# A minibinder against a death-on-curing protein

The site on this death-on-curing protein from Eubacteriales posed a mixed chemical problem. Its helices offered hydrophobic side chains interspersed with charged ones, while an adjoining loop exposed polar backbone groups. A binder had to cover the greasy surface without stranding those charges and hydrogen-bonding groups. All structures and binding effects described here were computed, and none was measured.

Target sequence: MCQNNIVYLTSEHVFFIYNDALNNFGGEIGLYIDTSDKIESILSQQLPIFGYDKYPSVFQKAAMLLYFFVKSHCFVDGNKRVAIQSAIVFLCLNGYEDCLDDLEGYTMTIEVALSNILENERDEYINYIANWLSKRFI

Starting binder, 85 residues: SKIFRALFNDDFNVAVFKEIGDAIIKAFKSGEITAEEFEERMSRLIKLLEMAIENDDISEEEVKEFKKLIKEIKDVLKEYEEANQ

Computed backbone of the complex, before any changes:
Amino acid sequence: MCQNNIVYLTSEHVFFIYNDALNNFGGEIGLYIDTSDKIESILSQQLPIFGYDKYPSVFQKAAMLLYFFVKSHCFVDGNKRVAIQSAIVFLCLNGYEDCLDDLEGYTMTIEVALSNILENERDEYINYIANWLSKRFI
Amino acid sequence: SKIFRALFNDDFNVAVFKEIGDAIIKAFKSGEITAEEFEERMSRLIKLLEMAIENDDISEEEVKEFKKLIKEIKDVLKEYEEANQ
């Protein structure tokens, strides 16, 4: 009998990632009044909604985290760093090694940030990111 | 890791894209990536610059800078192709 035992990213992980990024690279310390709400909204998408798991694979969940942290602007600064690091941390929590080439990770994150994806195209785009990730993690 | 420092600032200026290009060149010259990977990554960088130019928030000055960088990258690719004839 197969058992899915996914380790989910938490707000504690996200704030740790944010604080680490801020300490290492500088920038303005800044939360918005809705930062916690935005973070929780993103993190809730890791779980099934009304019994339906929109992102059933670990790579689809990681891709979703990358996409939404880039687009949602949870913080004043550091959103792209939080986005890529949240995806990496999620995959590592679920048994994958961080073998991602730094240059490729940076380039993909910039591509996501520059994209103009319509809401009805979003799931297909997240699957594109998921496929990209699946080829680069072991 | 030095490349990820630029991700924190959330601003895309010509210096960020130039650092990516310099990193690709360095990786190729050091043997970390193949000639095929070099061409692929440089072509992707051109695509990113073209996407940045189409961004509604970009200034005319920034468009000029990005177009200049695209030309520089294309010149580097041409030199590479000529050297491998």

The starting binder laid its N-terminal loop across the site, with two helices contributing further contacts. Each trial modified the template, meaning the best design so far. Substituted residues always belong to the binder, and every residue numbered above 70 here belongs to the target.

## Trial 1: Ala6Leu, Phe12Leu

Relative to the starting design, the variant with leucine in place of both Ala6 and Phe12 was predicted to bind better, and it became the template. Leu6 only grazed target Tyr106. Leu12 kept the old ring's contacts with Ile110 and Leu114 but gave up Lys80 and Ala113. Nearby, binder Asp10 gained hydrogen bonds to Asp77, Asn79 and Lys80, so the smaller side chain may have let the loop settle.

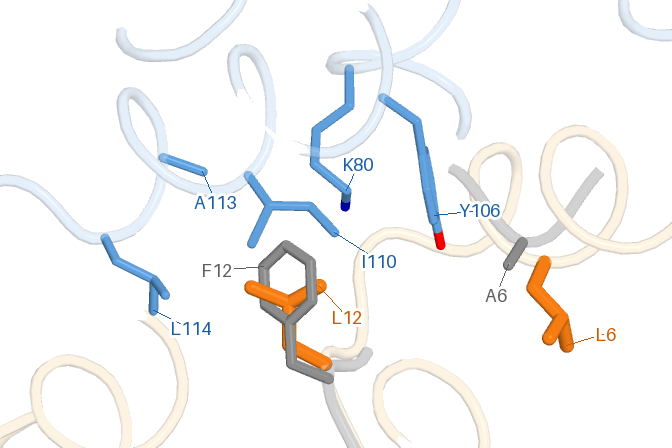
Leucines at binder positions 6 and 12 near target Tyr106, Ile110 and Leu114, with old side chains gray, new ones orange and target residues blue. These views use one predicted model apiece and draw its polar contacts as dashes; the discussion ignores those that don't recur across predictions.

## Trial 2: Asn9Ser, Ile20Val

With serine in place of Asn9 and valine in place of Ile20, the predicted interaction was weakened. Ser9 gained a backbone hydrogen bond to target Lys80. On the first helix, Val20 exchanged Thr107 for Leu103 while keeping Tyr106. The shorter side chain may have packed less snugly.

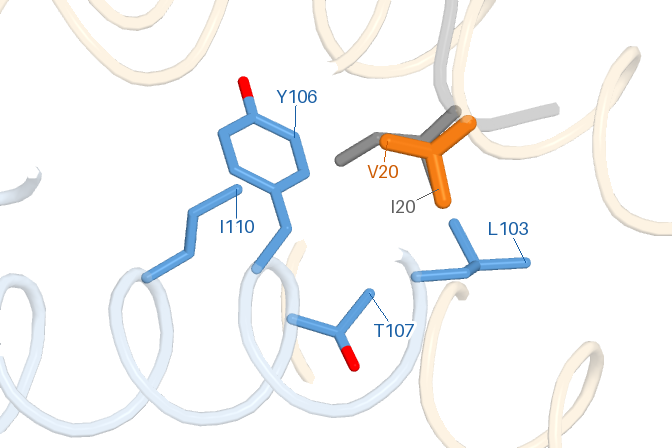
Valine in place of Ile20, near target Leu103, Tyr106 and Thr107.

## Trial 3: Ile3Ala, Leu7Phe, Asn9Ser, Arg41His

Alanine in place of Ile3, phenylalanine in place of Leu7, serine in place of Asn9 and histidine in place of Arg41 were together expected to make binding stronger. All were carried forward.

Leu7 had packed only against target Tyr106. Phe7 also reached Lys80, Arg81, Ile84, Thr109 and Ile110, and both it and Ser9 made backbone hydrogen bonds to Lys80. Ala3 lost its hold on Tyr106, and His41 traded a salt bridge with Asp101 for packing on Leu103. A broad ring filling a pocket lined by hydrophobic groups and long side-chain stems was a plausible explanation, though its effect was not isolated.

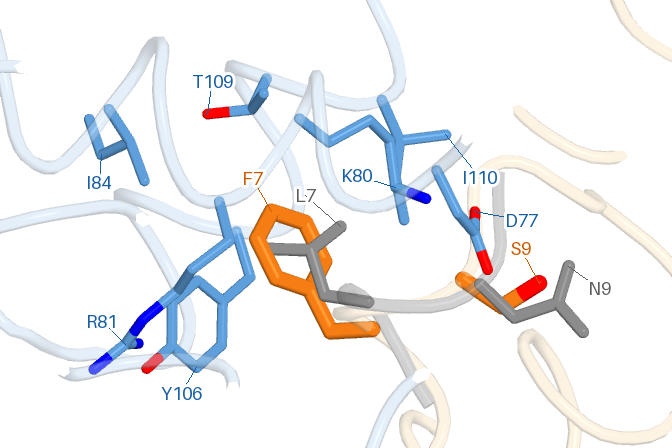
Phenylalanine at binder position 7 and serine at 9, beside target Lys80, Arg81, Ile84 and Tyr106.

## Trial 4: Asp10Glu, Arg44Glu, Leu48Phe, Asn55Phe

The variant with glutamate in place of Asp10 and Arg44, and phenylalanine in place of Leu48 and Asn55, was dropped, with far worse predicted binding. It could not be placed reliably on the target. Arg44, on the second helix, had formed a salt bridge with target Glu111, which an acid would probably repel. Phe48 may also have crowded the surface Leu48 had covered.

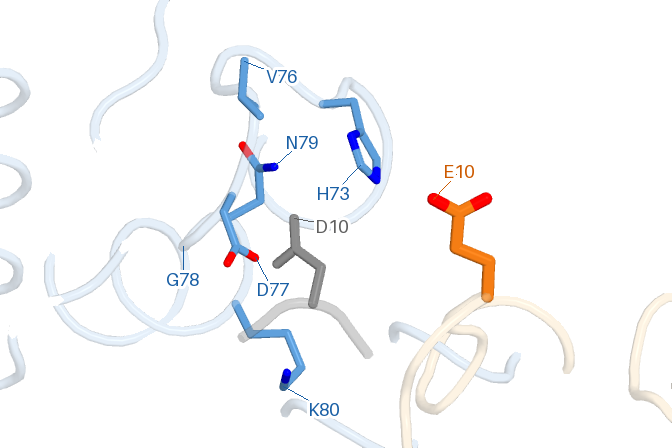
Glutamate in place of Asp10, laid onto the template's pose near target Asp77, Asn79 and Lys80.

## Trial 5: Phe8Gln, Asp10Glu, Val16Ile

Relative to the template, the variant with glutamine in place of Phe8, glutamate in place of Asp10 and isoleucine in place of Val16 was predicted to bind worse. Phe8 had spread over target Ala21, Leu22, Phe25, Gly27, Asp77, Gly78 and Arg81, with a main-chain hydrogen bond to Gly78. Gln8 kept only Phe25. Glu10 gained a salt bridge to Lys80 and Ile16 remained marginal, leaving the lost ring as the likeliest cost.

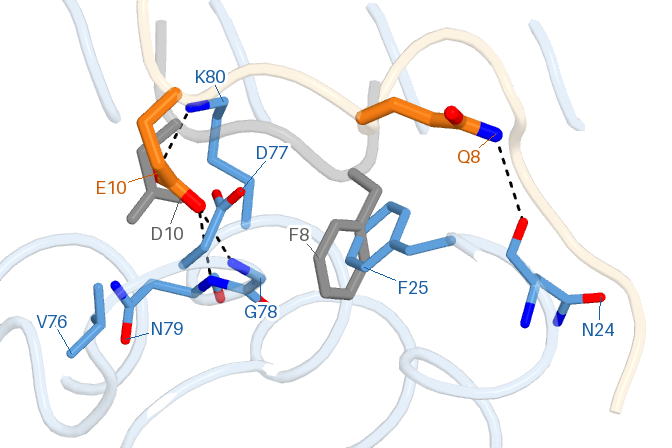
Glutamine at binder position 8 and glutamate at 10, near target Phe25, Asp77 and Lys80.

## Trial 6: Phe4Met, Met51Asn

With methionine in place of Phe4 and asparagine in place of Met51, the modelled interaction was greatly weakened. Met4 kept target Tyr106 but left Asp102 and Leu103 for target Phe25. Asn51 lost Glu111 and set a polar amide against Leu114. Both substitutions plausibly eroded hydrophobic packing.

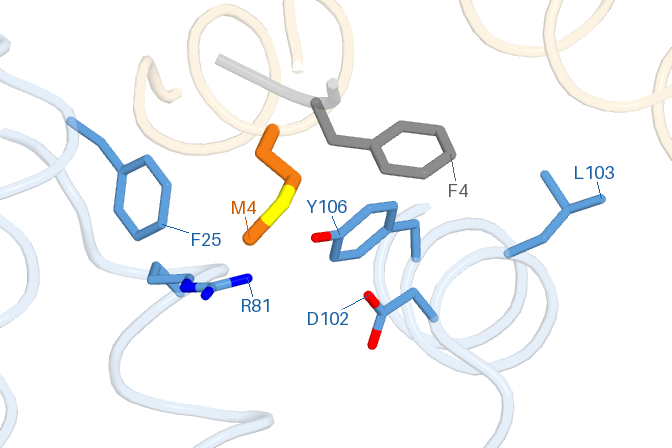
Methionine in place of Phe4, near target Phe25, Leu103 and Tyr106.

## Trial 7: Ser1Val, Phe17Gly

Valine in place of Ser1 and glycine in place of Phe17 were expected to make binding much weaker. Val1 picked up target Leu103, but Gly17 lost Ile110. The pose shifted, and binder Phe7 parted from Lys80 and Ile84. Glycine both removes packing and destabilizes helices, which may explain the movement.

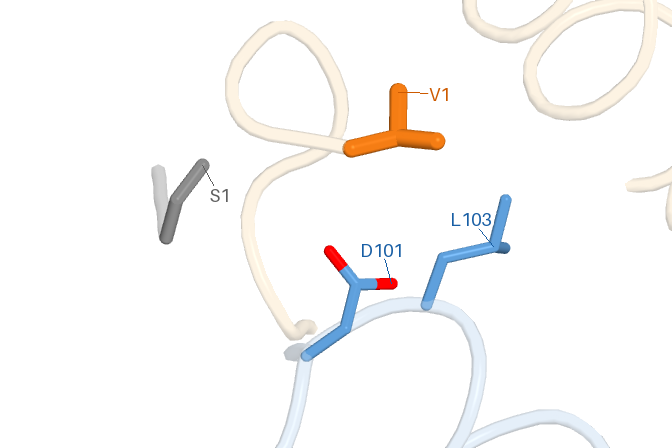
Valine in place of Ser1 near target Asp101 and Leu103, with the old binder laid onto the new pose.

## Trial 8: Phe4Glu, Phe8Lys, Val16Ala, Arg44Lys

Glutamate in place of Phe4, lysine in place of Phe8 and Arg44, and alanine in place of Val16 gave a variant predicted to bind worse. Lys44 preserved the salt bridge to target Glu111, and Ala16 lost little. Glu4 and Lys8 found new backbone hydrogen bonds but abandoned the rings' packing, while binder Phe7 and Ser9 lost their bonds to Lys80. Charged side chains seemed poor replacements for these aromatics.

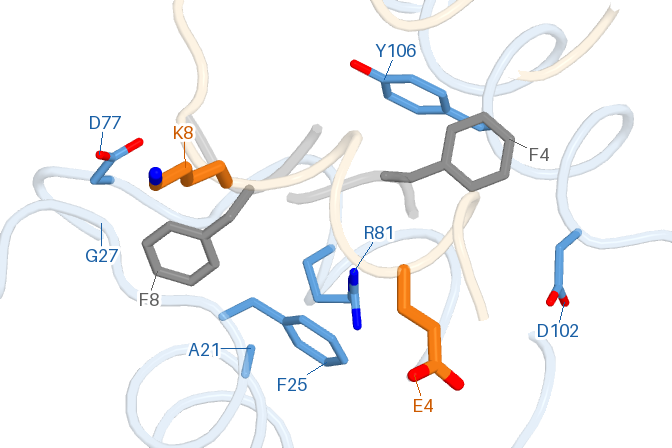
Glutamate at binder position 4 and lysine at 8, near target Phe25, Gly27 and Arg81.

## Trial 9: Phe4Tyr, Asp10Leu, Leu48Phe

Against the template, tyrosine in place of Phe4, leucine in place of Asp10 and phenylalanine in place of Leu48 gave far worse computed binding. No dependable pose emerged. Asp10 had hydrogen-bonded to the backbone of target Asn79 and Lys80, something a leucine side chain cannot do. Phe48 again accompanied a large loss, though never alone.

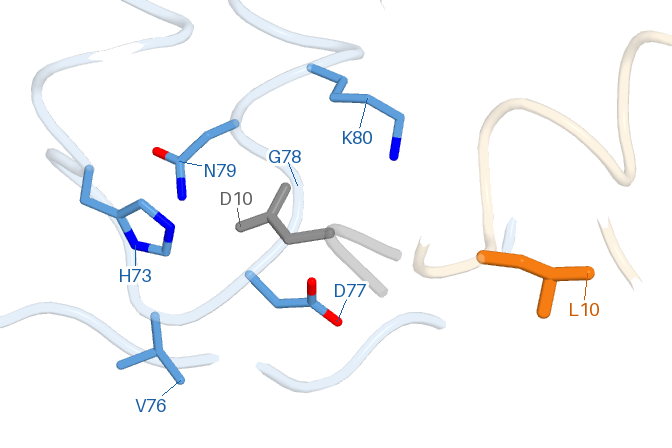
Leucine in place of Asp10, laid onto the template's pose near target Asp77, Asn79 and Lys80.

## Trial 10: Arg5Lys, Leu12Phe, Arg44Trp

In the variant with lysine in place of Arg5, phenylalanine in place of Leu12 and tryptophan in place of Arg44, the computed interaction was weakened. Lys5 loosened from target Phe25, and Phe12 regained Ala113. Trp44 added Glu104 and Trp132 but held Glu111 with a hydrogen bond instead of a salt bridge. The extra packing apparently did not compensate.

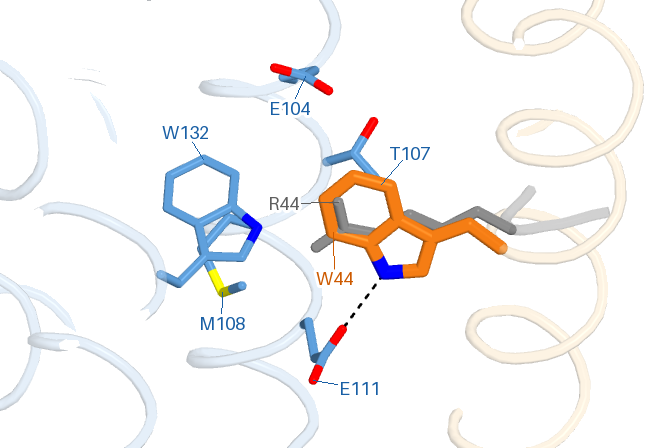
Tryptophan in place of Arg44, near target Glu104, Glu111 and Trp132.

## Trial 11: Phe4Tyr, Ile24Ser

With tyrosine in place of Phe4 and serine in place of Ile24, there was reason to expect weaker binding. Tyr4 left the ring's former seat and merely brushed target Phe25, while Ser24 nearly lost Leu103. Binder Phe7 also disengaged from Lys80 and Thr109. Hydroxyl groups seemed ill suited to the hydrophobic patch around Leu103.

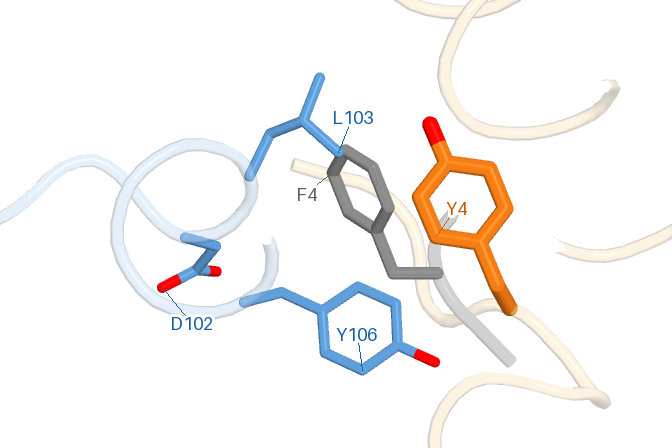
Tyrosine in place of Phe4, with target Asp102, Leu103 and Tyr106.

## Trial 12: Phe7Ile, Ser9Arg, Arg44Phe, Ala52Asn

The variant with isoleucine in place of Phe7, arginine in place of Ser9, phenylalanine in place of Arg44 and asparagine in place of Ala52 was dropped, its predicted binding far worse. Its placement was uncertain. It lacked both the pocket-filling ring and the charge partner for target Glu111, and either loss could have mattered.

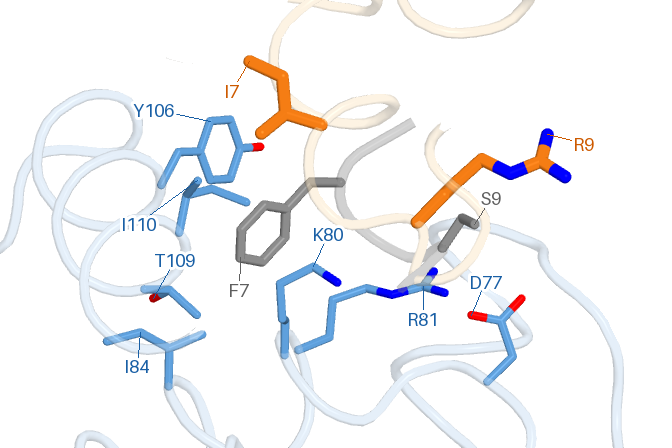
Isoleucine at binder position 7 and arginine at 9, near target Lys80, Arg81 and Tyr106.

## Trial 13: Phe17Glu, Ile20Val, Ile24Val, Met51Gln

Relative to the template, the variant with glutamate in place of Phe17, valine in place of Ile20 and Ile24, and glutamine in place of Met51 was predicted to bind far worse. The model found no convincing arrangement. The original residues had covered target Ile110, Thr107, Leu103 and Leu114, respectively, so smaller or more polar replacements presumably stripped the helices of their packing.

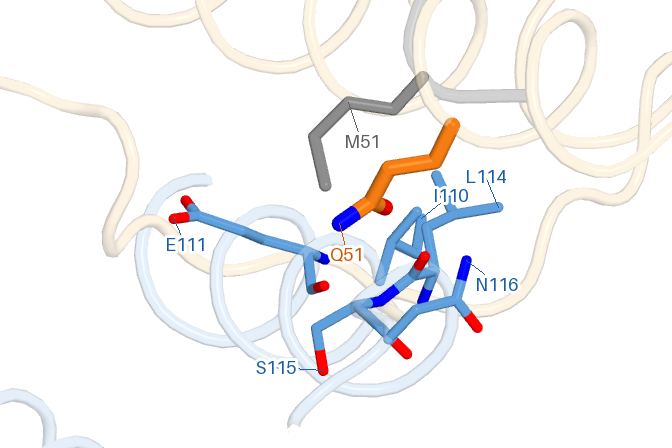
Glutamine in place of Met51, laid onto the template's pose near target Glu111 and Leu114.

## Trial 14: Lys26Glu, Lys47Tyr, Ile58Ser

With glutamate in place of Lys26, tyrosine in place of Lys47 and serine in place of Ile58, the predicted interaction was strengthened, and this became the template. Tyr47 packed against target Glu111, which lysine had scarcely reached, and nearby binder Arg44 gained a hydrogen bond to the backbone of Thr107. The ring may have steadied this edge. Positions 26 and 58 made no lasting contact before or after, so contacts could not explain any contribution of theirs.

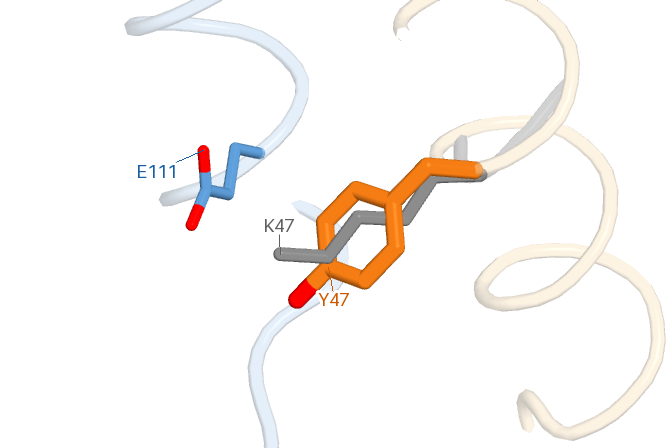
Tyrosine in place of Lys47, beside target Glu111.

## Trial 15: Arg5Lys, Phe8Leu, Phe17Val, Ile24Phe

Lysine in place of Arg5, leucine in place of Phe8, valine in place of Phe17 and phenylalanine in place of Ile24 were expected to make binding much weaker. Phe24 retained target Leu103, but Lys5 made no steady contact, Val17 lost Ile110 and Leu8 touched only target Phe25. Binder Phe7 and Ser9 lost their hydrogen bonds to Lys80. Hydrophobicity without the rings' size seemed insufficient.

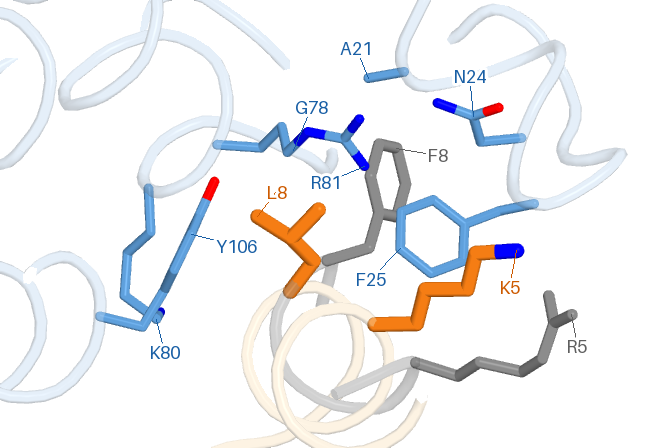
Lysine at binder position 5 and leucine at 8, near target Phe25, Gly78 and Lys80.

## Trial 16: Phe4Leu, Arg5Met, Phe17Leu, Leu48Asn

Leucine in place of Phe4 and Phe17, methionine in place of Arg5 and asparagine in place of Leu48 gave a variant predicted to bind far worse. It had no trustworthy pose. Two rings were gone, and a polar amide replaced the leucine that had covered target Thr107, Ile110 and Glu111, probably compounding the loss.

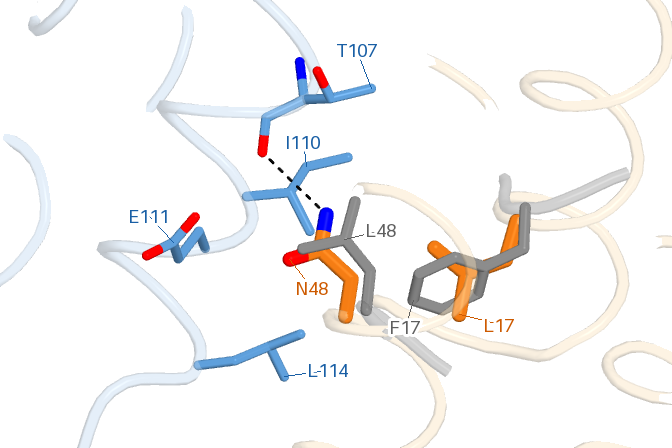
Leucine at binder position 17 and asparagine at 48, near target Thr107, Ile110 and Leu114.

## Trial 17: Phe7Met, Leu12Tyr, Arg44Gln, Ala52Asp

Compared with the template, methionine in place of Phe7, tyrosine in place of Leu12, glutamine in place of Arg44 and aspartate in place of Ala52 gave far worse predicted binding. No reliable complex was modelled. Gln44 could not form the salt bridge to target Glu111, Asp52 put a charge where alanine had met Leu114, and flexible Met7 may have filled the pocket poorly.

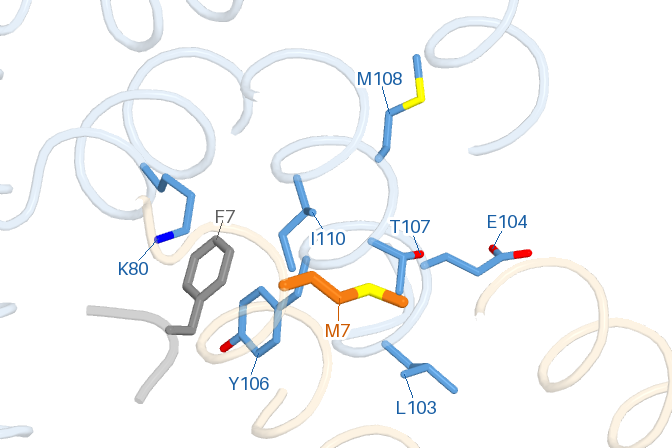
Methionine in place of Phe7, laid onto the template's pose near target Lys80, Tyr106 and Ile110.

## What the target wants from a binder

The best design came from trial 14 and combined the substitutions of trials 1, 3 and 14. Its interface was modelled with confidence, and its predicted binding was far better than the starting design's.

Final binder: SKAFRLFFSDDLNVAVFKEIGDAIIEAFKSGEITAEEFEEHMSRLIYLLEMAIENDDSSEEEVKEFKKLIKEIKDVLKEYEEANQ

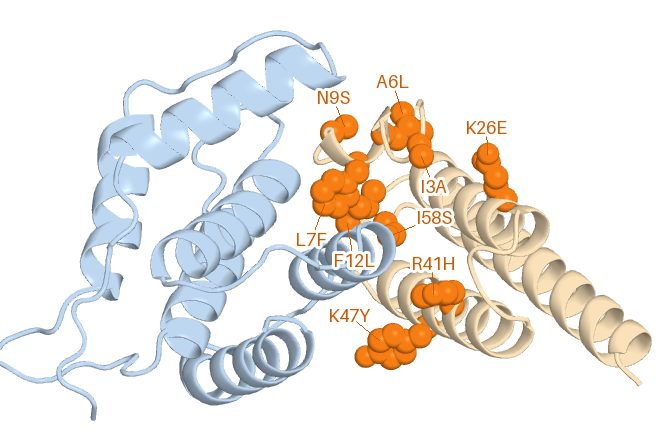
The final complex, with the target pale blue, the binder pale orange and side chains that differ from the start as orange spheres.

Because substitutions came in groups, preferences at single positions remained inferences. In the binder's loop, the predictions favored phenylalanine at 4, against target Leu103 and Tyr106; at 7, in the pocket between Lys80, Ile84 and Tyr106; and at 8, over target Leu22 and Gly78. Ser9 and Asp10 supplied hydrogen bonds to the target's Asp77–Lys80 stretch, and leucine suited position 12, beside Ile110 and Leu114.

On the binder's helices, the predictions favored hydrophobic Phe17, Ile20, Ile24, Leu48, Met51 and Ala52 along the target's Leu103–Leu114 face, with Arg44 pairing with Glu111 and Tyr47 packing against it. They argued against replacing the phenylalanines, even with other hydrophobic residues, making the helical packing positions polar, enlarging Leu48 or removing the positive charge at 44.